# Side chains at the interface of a DUF6916 minibinder

A phenylalanine on one of the target's strands, with valines nearby, gives this site its aromatic landmark. The target was a DUF6916 domain-containing protein, possibly shown here as a single domain, and the binder was an 89-residue minibinder.

Target sequence: MELLTLEHFAGSVNDTFAASLNEGEVPFVLVEARPLQDTRNAQRAPFSLLFRNGSAFLFPQQTYQMRHARLGEIGVFLVPVARERDGFLYQAVFN

Starting binder: SVDFSKMSREERVLLLQRLDGSDSEEDKKLAVELLKFQAKRLLKSVKGPSSSVEVVSASISSDNTIELEVKDDDGEVLRMRLSFPRNSQ

Structure prediction before any mutation:
């Protein structure tokens, strides 16, 4: 998949994306897929994804190799952006 | 100097993505300051917007992991790790 678009993710809200780590897989649930404005320099219309993970452990900011049943394997740069009572929200921005 | 509070959350994420893996000393300094800002916002989302959260230390390890020590209102020191690996190709 060469360029990912919002439409690739829109049908996957509430799906689990499994991130591969040294000690196993970590589930990130896609909870929001949203268009962004300001496309002056974009090869694609920009968009934002929010993922939720319920662990008290703060997963570091980095690119995660994620698997999804329909989308296959994709690299997603995640930034932790909010703490919830149980876990954290992580954001990816595609521009 | 840079006022991160005037940026949207998405703008801060894009800036972090741009700074990922940079060799520039200015970019590394900017990344540390932005990660300190992000860490404070993470903790304020649980403790409330008026809560006092102070970063007491920050360091960058050889694998571009930033380790932060953050002090909350109760004087407890919390240790957090944030990472921006250079090899995200």
């Amino acid at each position: 998949m060469e360029l990912l678009t919002l439409e690739h993710f829109a049908g996957s809200v509430n799906d689990t994306f499994a991130a591969s780590l040294n000690e196993g897989e970590v589930p990130f649930v896609l909870v929001e897929a949203r268009p962004l404005q300001d496309t002056r320099n974009a090869q694609r219309a920009p968009f934002s994804l929010l993922f939720r993970n319920g662990s008290a452990f703060l997963f570091p900011q980095q690119t995660y190799q994620m698997r999804h049943a329909r989308l296959g394997e994709i690299g997603v740069f995640l930034v932790p952006v909010a703490r919830e009572r149980d876990g954290f929200l992580y954001q990816a921005v595609f521009n | 100097s840079v006022d991160f509070s005037k940026m949207s959350r998405e703008e801060r994420v894009l800036l972090l993505q741009r700074l990922d893996g940079s060799d520039s000393e200015e970019d590394k300094k900017l990344a540390v300051e932005l990660l300190k800002f992000q860490a404070k916002r993470l903790l304020k989302s649980v403790k409330g917007p008026s809560s006092s959260v102070e970063v007491v230390s920050a360091s960058i390890s050889s694998d571009n992991t930033i380790e932060l020590e953050v002090k909350d209102d109760d004087g407890e020191v919390l240790r957090m790790r944030l990472s921006f690996p250079r090899n995200s190709q």

All structures and binding outcomes here came from computation, with designs judged by a predicted interface score, and none was measured. Each trial applied one or more swaps to the baseline, meaning the best design up to that point.

## The rim near target F77 and R83

Trial 1 made Q17→D in the binder's first helix, where the glutamine had rested against the target's F77. The variant was far inferior by the score, and no binding pose could be modelled with confidence. Aspartate is shorter and charged, so it probably made a poor neighbor for the aromatic ring.

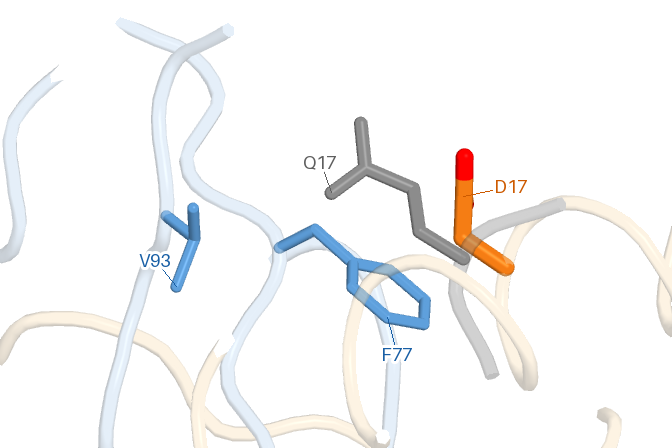
Q17→D laid onto the earlier pose near target F77 and V93, with the old side chain gray, the new one orange and target residues blue. Here and below, any dashes link polar atoms that lie close in one sampled model; some don't hold up in repeat predictions, and the text doesn't count them.

In trial 2, S45→W replaced a second-helix serine that hydrogen-bonded to the backbone of target R83. By the score, the result was far inferior, and its placement was uncertain. A small hydroxyl can approach a backbone closely, whereas tryptophan may simply have lacked room.

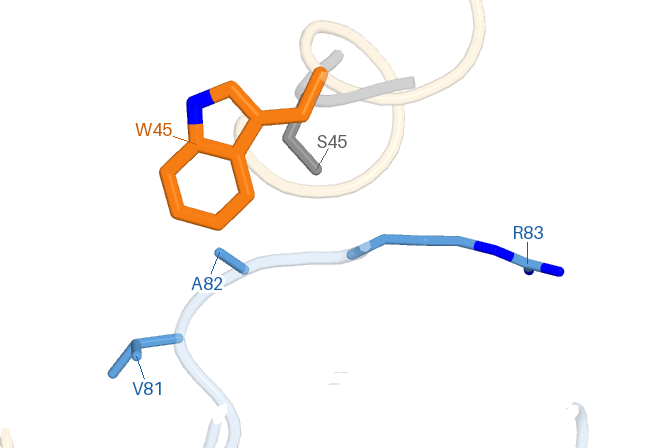
S45→W laid onto the earlier pose beside target V81, A82 and R83.

Trial 3 combined D20→E/R81→K. The binder's loop residue D20 lay against target F77, while its third-strand R81 only grazed target P60. This pair proved inferior to the baseline. E20 still met F77 and K81 still grazed P60, so the contacts did not explain the decline.

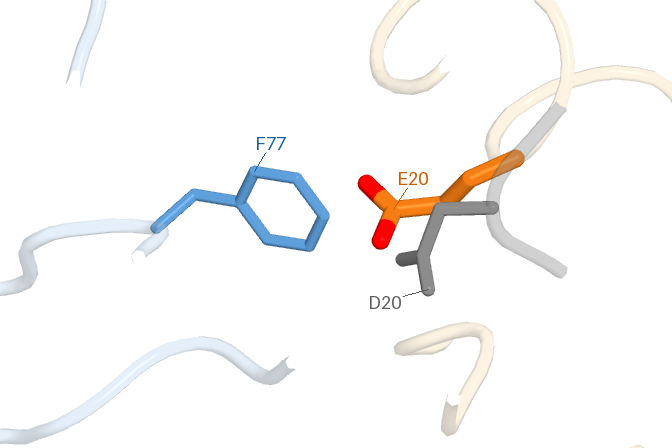
D20→E next to target F77.

## The first helix and the target's valines

Trial 4 introduced R9→N/V13→D. Binder R9 had leaned on target V81 and Q91 and hydrogen-bonded to the latter, despite the like charge of target R34 nearby. Binder V13 had nestled against target V79, Q91 and V93. The score marked the variant as far inferior, and no reliable pose emerged. Burying a carboxylate among valines is a plausible cause, although neither swap was tested alone.

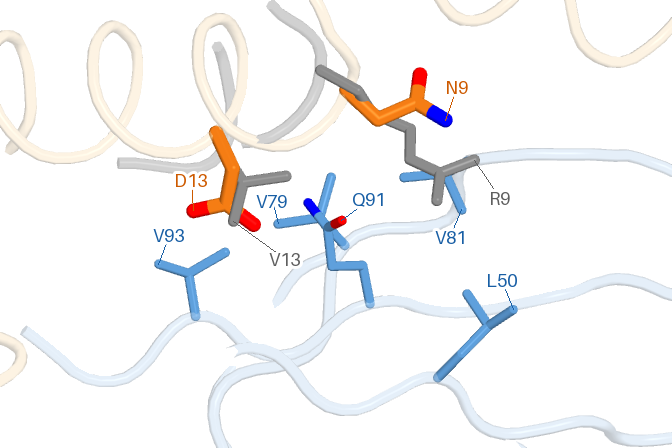
V13→D and R9→N with target L50, V79, V81, Q91 and V93.

Trial 5, R9→I/P85→M, changed the same arginine along with a loop proline that touched target Q62. It came out inferior. I9 kept contact with target V81 but not Q91, M85 found no stable partner, and binder L78 newly reached target L58. Relief from the repulsion with R34 apparently did not offset the other changes.

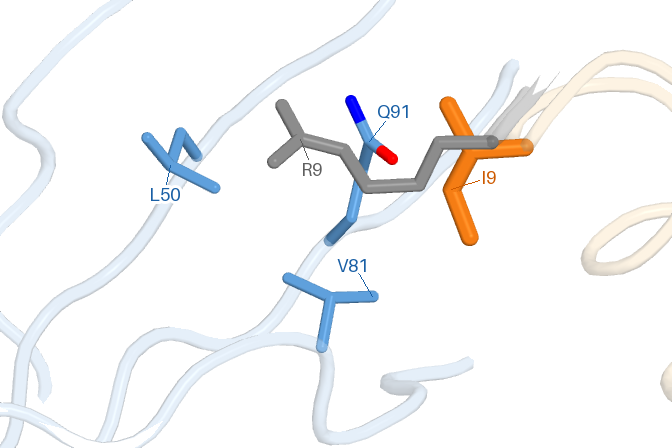
R9→I near target L50, V81 and Q91.

In trial 6, R9→K/L35→E paired another replacement of that arginine with a swap at a second-helix leucine that brushed target Q61. The design was inferior by the score. E35 gained a hydrogen bond to Q61, but K9 remained close to the positive target R34 while giving up the arginine's packing and hydrogen bond. Binder E10 and V13 also stopped packing against target Q91, so the loosening around that glutamine may have outweighed the gain.

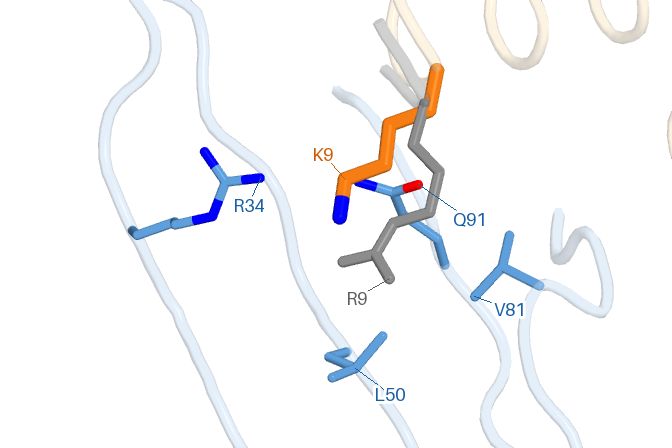
R9→K with target R34, L50, V81 and Q91.

Trial 7 made V13→F/S83→T. The valine sat against target V79, Q91 and V93, and the third-strand serine only skimmed target P60, Q61 and Q62. A far inferior design resulted, with no dependable pose. Phenylalanine preserves hydrophobicity but may have been too bulky for the valine's space, though the threonine could share the blame.

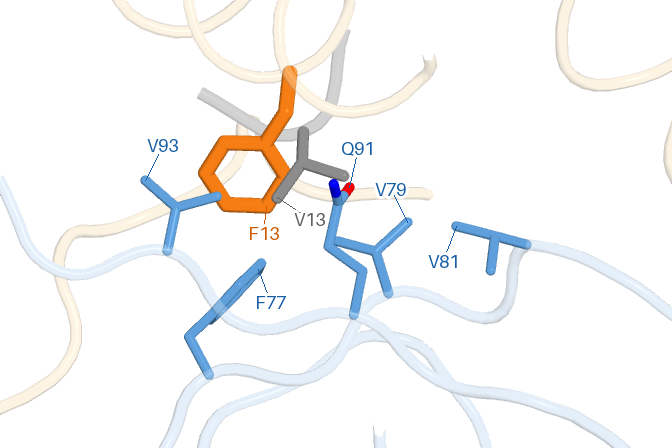
V13→F among target F77, V79, V81, Q91 and V93.

Trial 8 tested E10→Q/L16→E. Binder E10 had formed a salt bridge with target R34, hydrogen-bonded to Q91, and packed against L36, Q91 and V93. Binder L16 had covered target Q61 and V79. The variant ranked as far inferior and adopted a different pose. Q10 made only glancing contact with target R34 and L36, and E16 had no consistent partner. Losing a charge pair and a hydrophobic contact together probably unseated the helix.

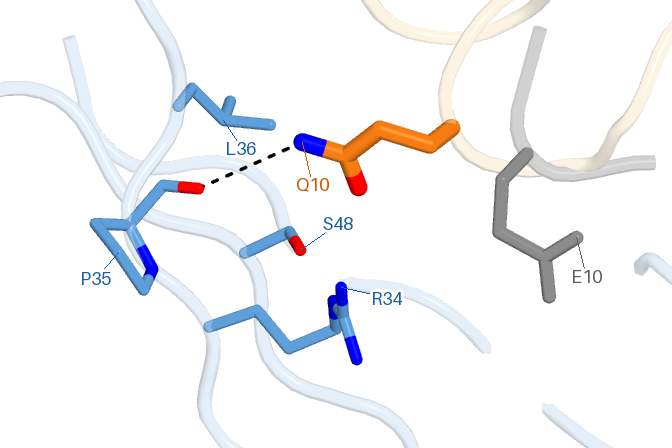
E10→Q near target R34, P35, L36 and S48, with the old binder laid onto the new pose.

## The target's C-terminal end

Trial 9 joined L14→D/V46→N. The first-helix leucine lay on target V93 and N95, and the second-helix valine on target R83. The score was essentially unchanged, so the baseline stayed. D14 hydrogen-bonded to N95, N46 had no lasting contact, and binder L78 picked up target L58. These gains may have balanced the lost packing.

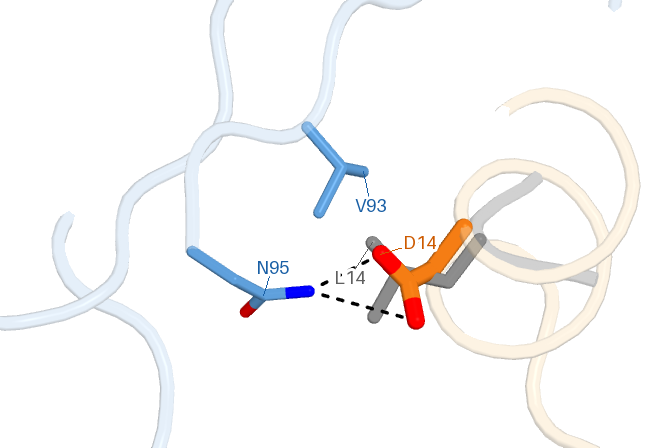
L14→D beside target V93 and N95.

Trial 10 made L14→D alone, again removing the leucine from target V93 and N95. This time the design was far inferior and could not be placed confidently. The contacts did not reveal why adding V46→N had made such a difference. A swap that looks harmless in a pair need not be harmless alone.

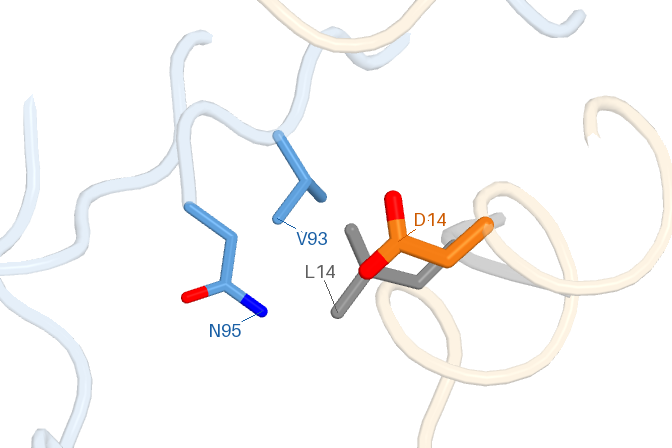
L14→D laid onto the earlier pose at target V93 and N95.

## Where the helices meet the sheet

In trial 11, Q38→I altered a second-helix glutamine that lightly touched target V79, P80 and V81. By the score it was inferior, even though I38 packed against V79. Isoleucine has no side-chain hydrogen-bonding group, and the target's backbone here may have suited a polar neighbor better.

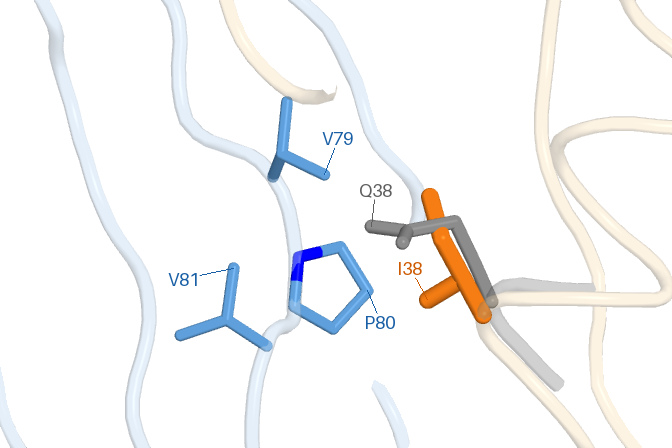
Q38→I alongside target V79, P80 and V81.

Trial 12, L16→N/Q17→L, replaced the leucine on target Q61 and V79 and the glutamine on target F77. The outcome was far inferior, with the binder in another pose. N16 held no steady contact, and L17 met target N95 instead of F77. As in trial 8, a polar residue at position 16 accompanied a changed pose, suggesting that V79 needed hydrophobic cover, though both trials included another swap.

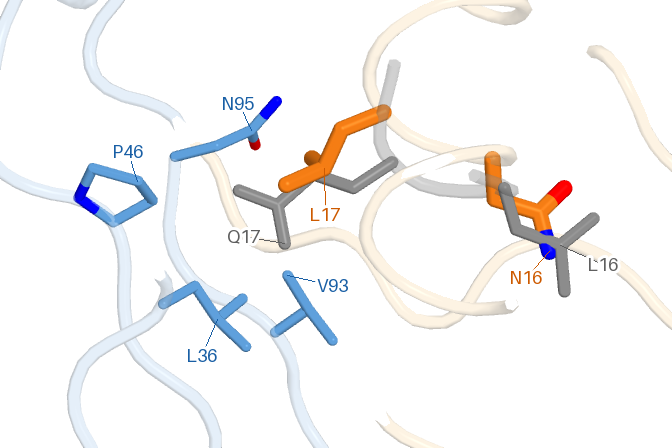
Q17→L and L16→N with target L36, P46, V93 and N95, the old binder laid onto the new pose.

Trial 13 made E10→L/L82→P, exchanging the salt-bridge partner of target R34 and a third-strand leucine at the fringe of target Q61. It scored as far inferior, and the prediction settled on no trustworthy pose. Leucine cannot pair with arginine's charge, and proline tends to disrupt strands, so either swap could have been responsible.

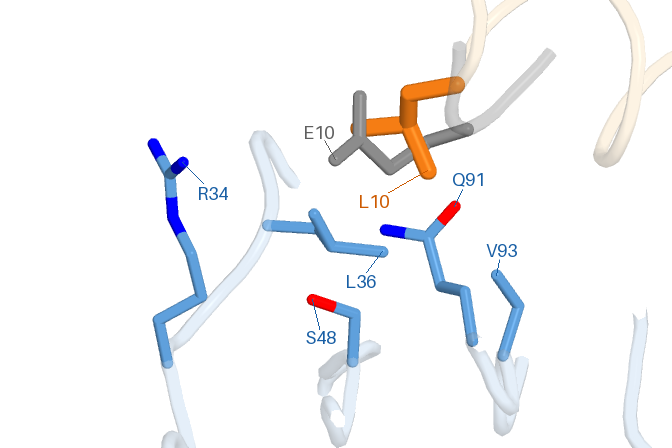
E10→L near target R34, L36, S48, Q91 and V93.

Trial 14 brought L42→I/P85→G. The second-helix leucine contacted target L58, P80, V81, A82 and F88, and the proline touched target Q62. The pair was superior by the score and became the baseline. I42 gave up L58, kept the rest and reached target R83, while G85 had no steady contact. Isoleucine's branching may have fitted the patch better, or glycine may have let the loop relax; the trial could not separate the two.

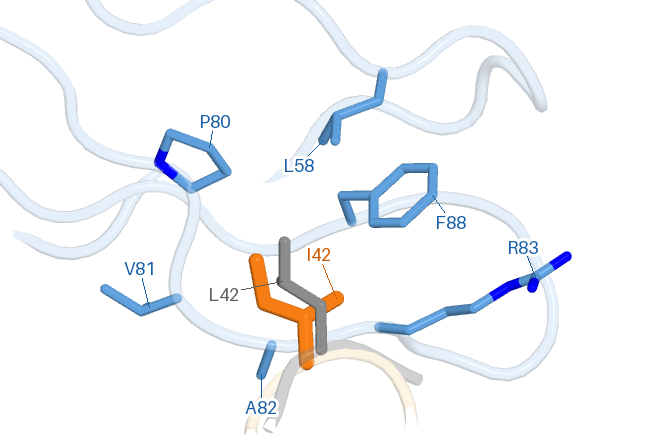
L42→I with target L58, P80, V81, A82, R83 and F88.

## The binder's strands and their surroundings

Trial 15 applied R9→A/R81→E to this baseline. Binder R9 still engaged target V81 and Q91 close to R34, and binder R81 now shared a backbone hydrogen bond with target Q61. The variant was about level with the baseline and was not kept. A9 scarcely reached Q91, and binder E10 lost its packing there. E81 retained the backbone bond, which needs no particular side chain, and packed against target P60. That contact and the removal of repulsion with R34 may have offset the losses.

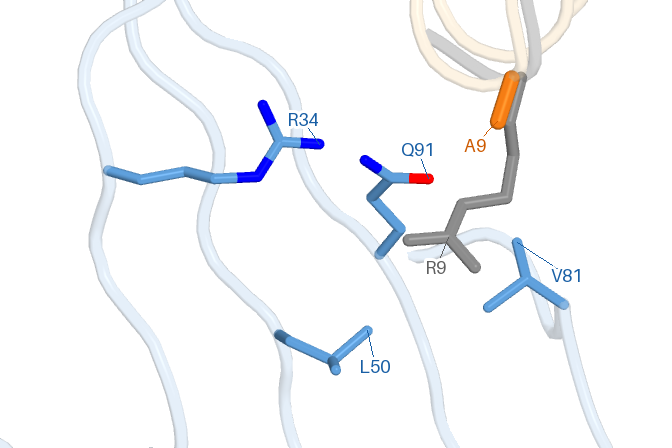
R9→A near target R34, L50, V81 and Q91.

In trial 16, I60→L changed a first-strand residue with no regular target contact. The score rated it superior, and it was carried forward. L60 did not engage the target either, but binder V46 gained contact with target E84. The benefit was presumably indirect, perhaps through altered packing within the binder.

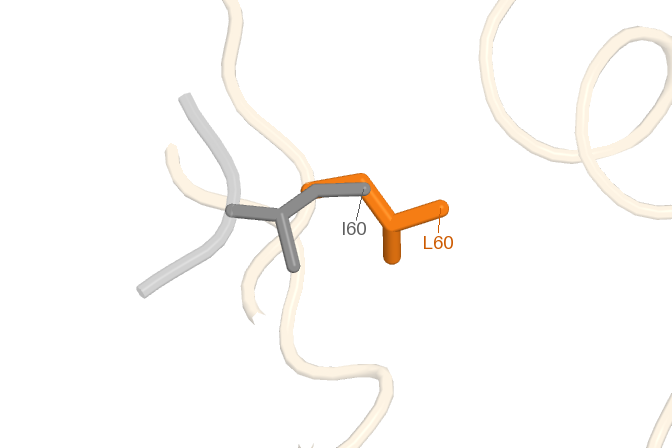
I60→L, with no target residue close enough to draw.

Trial 17 combined L82→F/Q89→N. Binder L82 by now packed against target Q61. The terminal Q89 lay against target L4, shared a backbone hydrogen bond with it, and also bonded through its backbone to target R44. This design was inferior. F82 maintained contact with Q61, whereas N89 had no stable contact, so release of the tail seems the likelier cause.

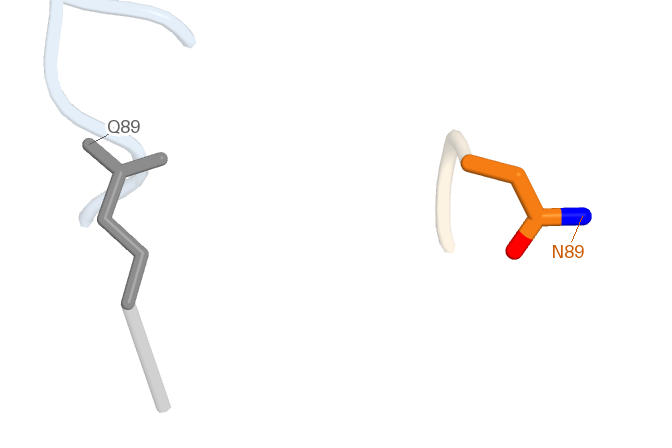
Q89→N with the old binder laid onto the new pose and no target residue close enough to draw.

Trial 18 made L16→Y/L43→Q. In the baseline, binder L16 rested on target V79, and the second-helix L43 only brushed target R83. The variant was superior by the score and replaced the baseline. Y16 spanned target Q61 and V79, and Q43 hydrogen-bonded to R83. Binder Q38 also gained hydrogen bonds to target Q61 and the backbone of P80, while binder M80 reached P80. A broader ring and a polar partner for the arginine could both have helped.

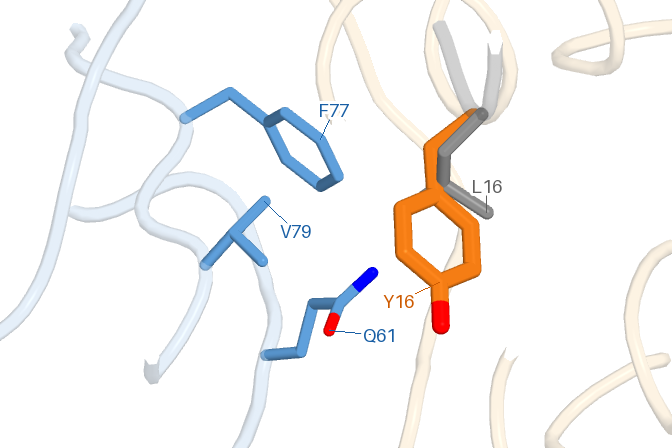
L16→Y with target Q61, F77 and V79.

## What the target asks of a binder

The best design came from trial 18 and carried L16→Y/L42→I/L43→Q/I60→L/P85→G. It was far superior to the start by the score, with a confidently predicted interface.

Final binder: SVDFSKMSREERVLLYQRLDGSDSEEDKKLAVELLKFQAKRIQKSVKGPSSSVEVVSASLSSDNTIELEVKDDDGEVLRMRLSFGRNSQ

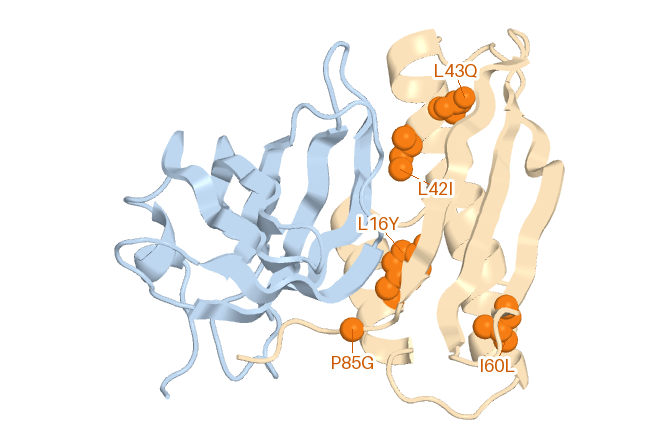
The whole final complex, with the target pale blue, the binder pale orange and side chains that differ from the start as orange spheres.

On the first helix, the predictions favored an acid at position 10 for target R34, a compact hydrophobic residue at 13 between target V79 and V93, and leucine at 14. Position 16 suited leucine or tyrosine over V79, and 17 suited glutamine beside target F77. Position 9 was less clear, since alanine was tolerated in one pairing.

On the second helix, they favored a branched hydrophobic residue at 42 against target P80, V81, A82 and F88, surrounded by polar groups: Q38 for target Q61 and the P80 backbone, and Q43 and a small S45 for target R83. Beyond the helices, the modelled interface used backbone hydrogen bonds from binder R81 and S83 to target Q61, with binder N87 and Q89 holding the tail near target F77, R44 and L4.

The predictions argued against acids at 13, 14, 16 or 17, bulky rings at 13 or 45, loss of the charge at 10, proline in the third strand and a shorter side chain at 89. Many of these warnings came from paired swaps; the firmest, each tested alone, were Q17→D, S45→W and Q38→I.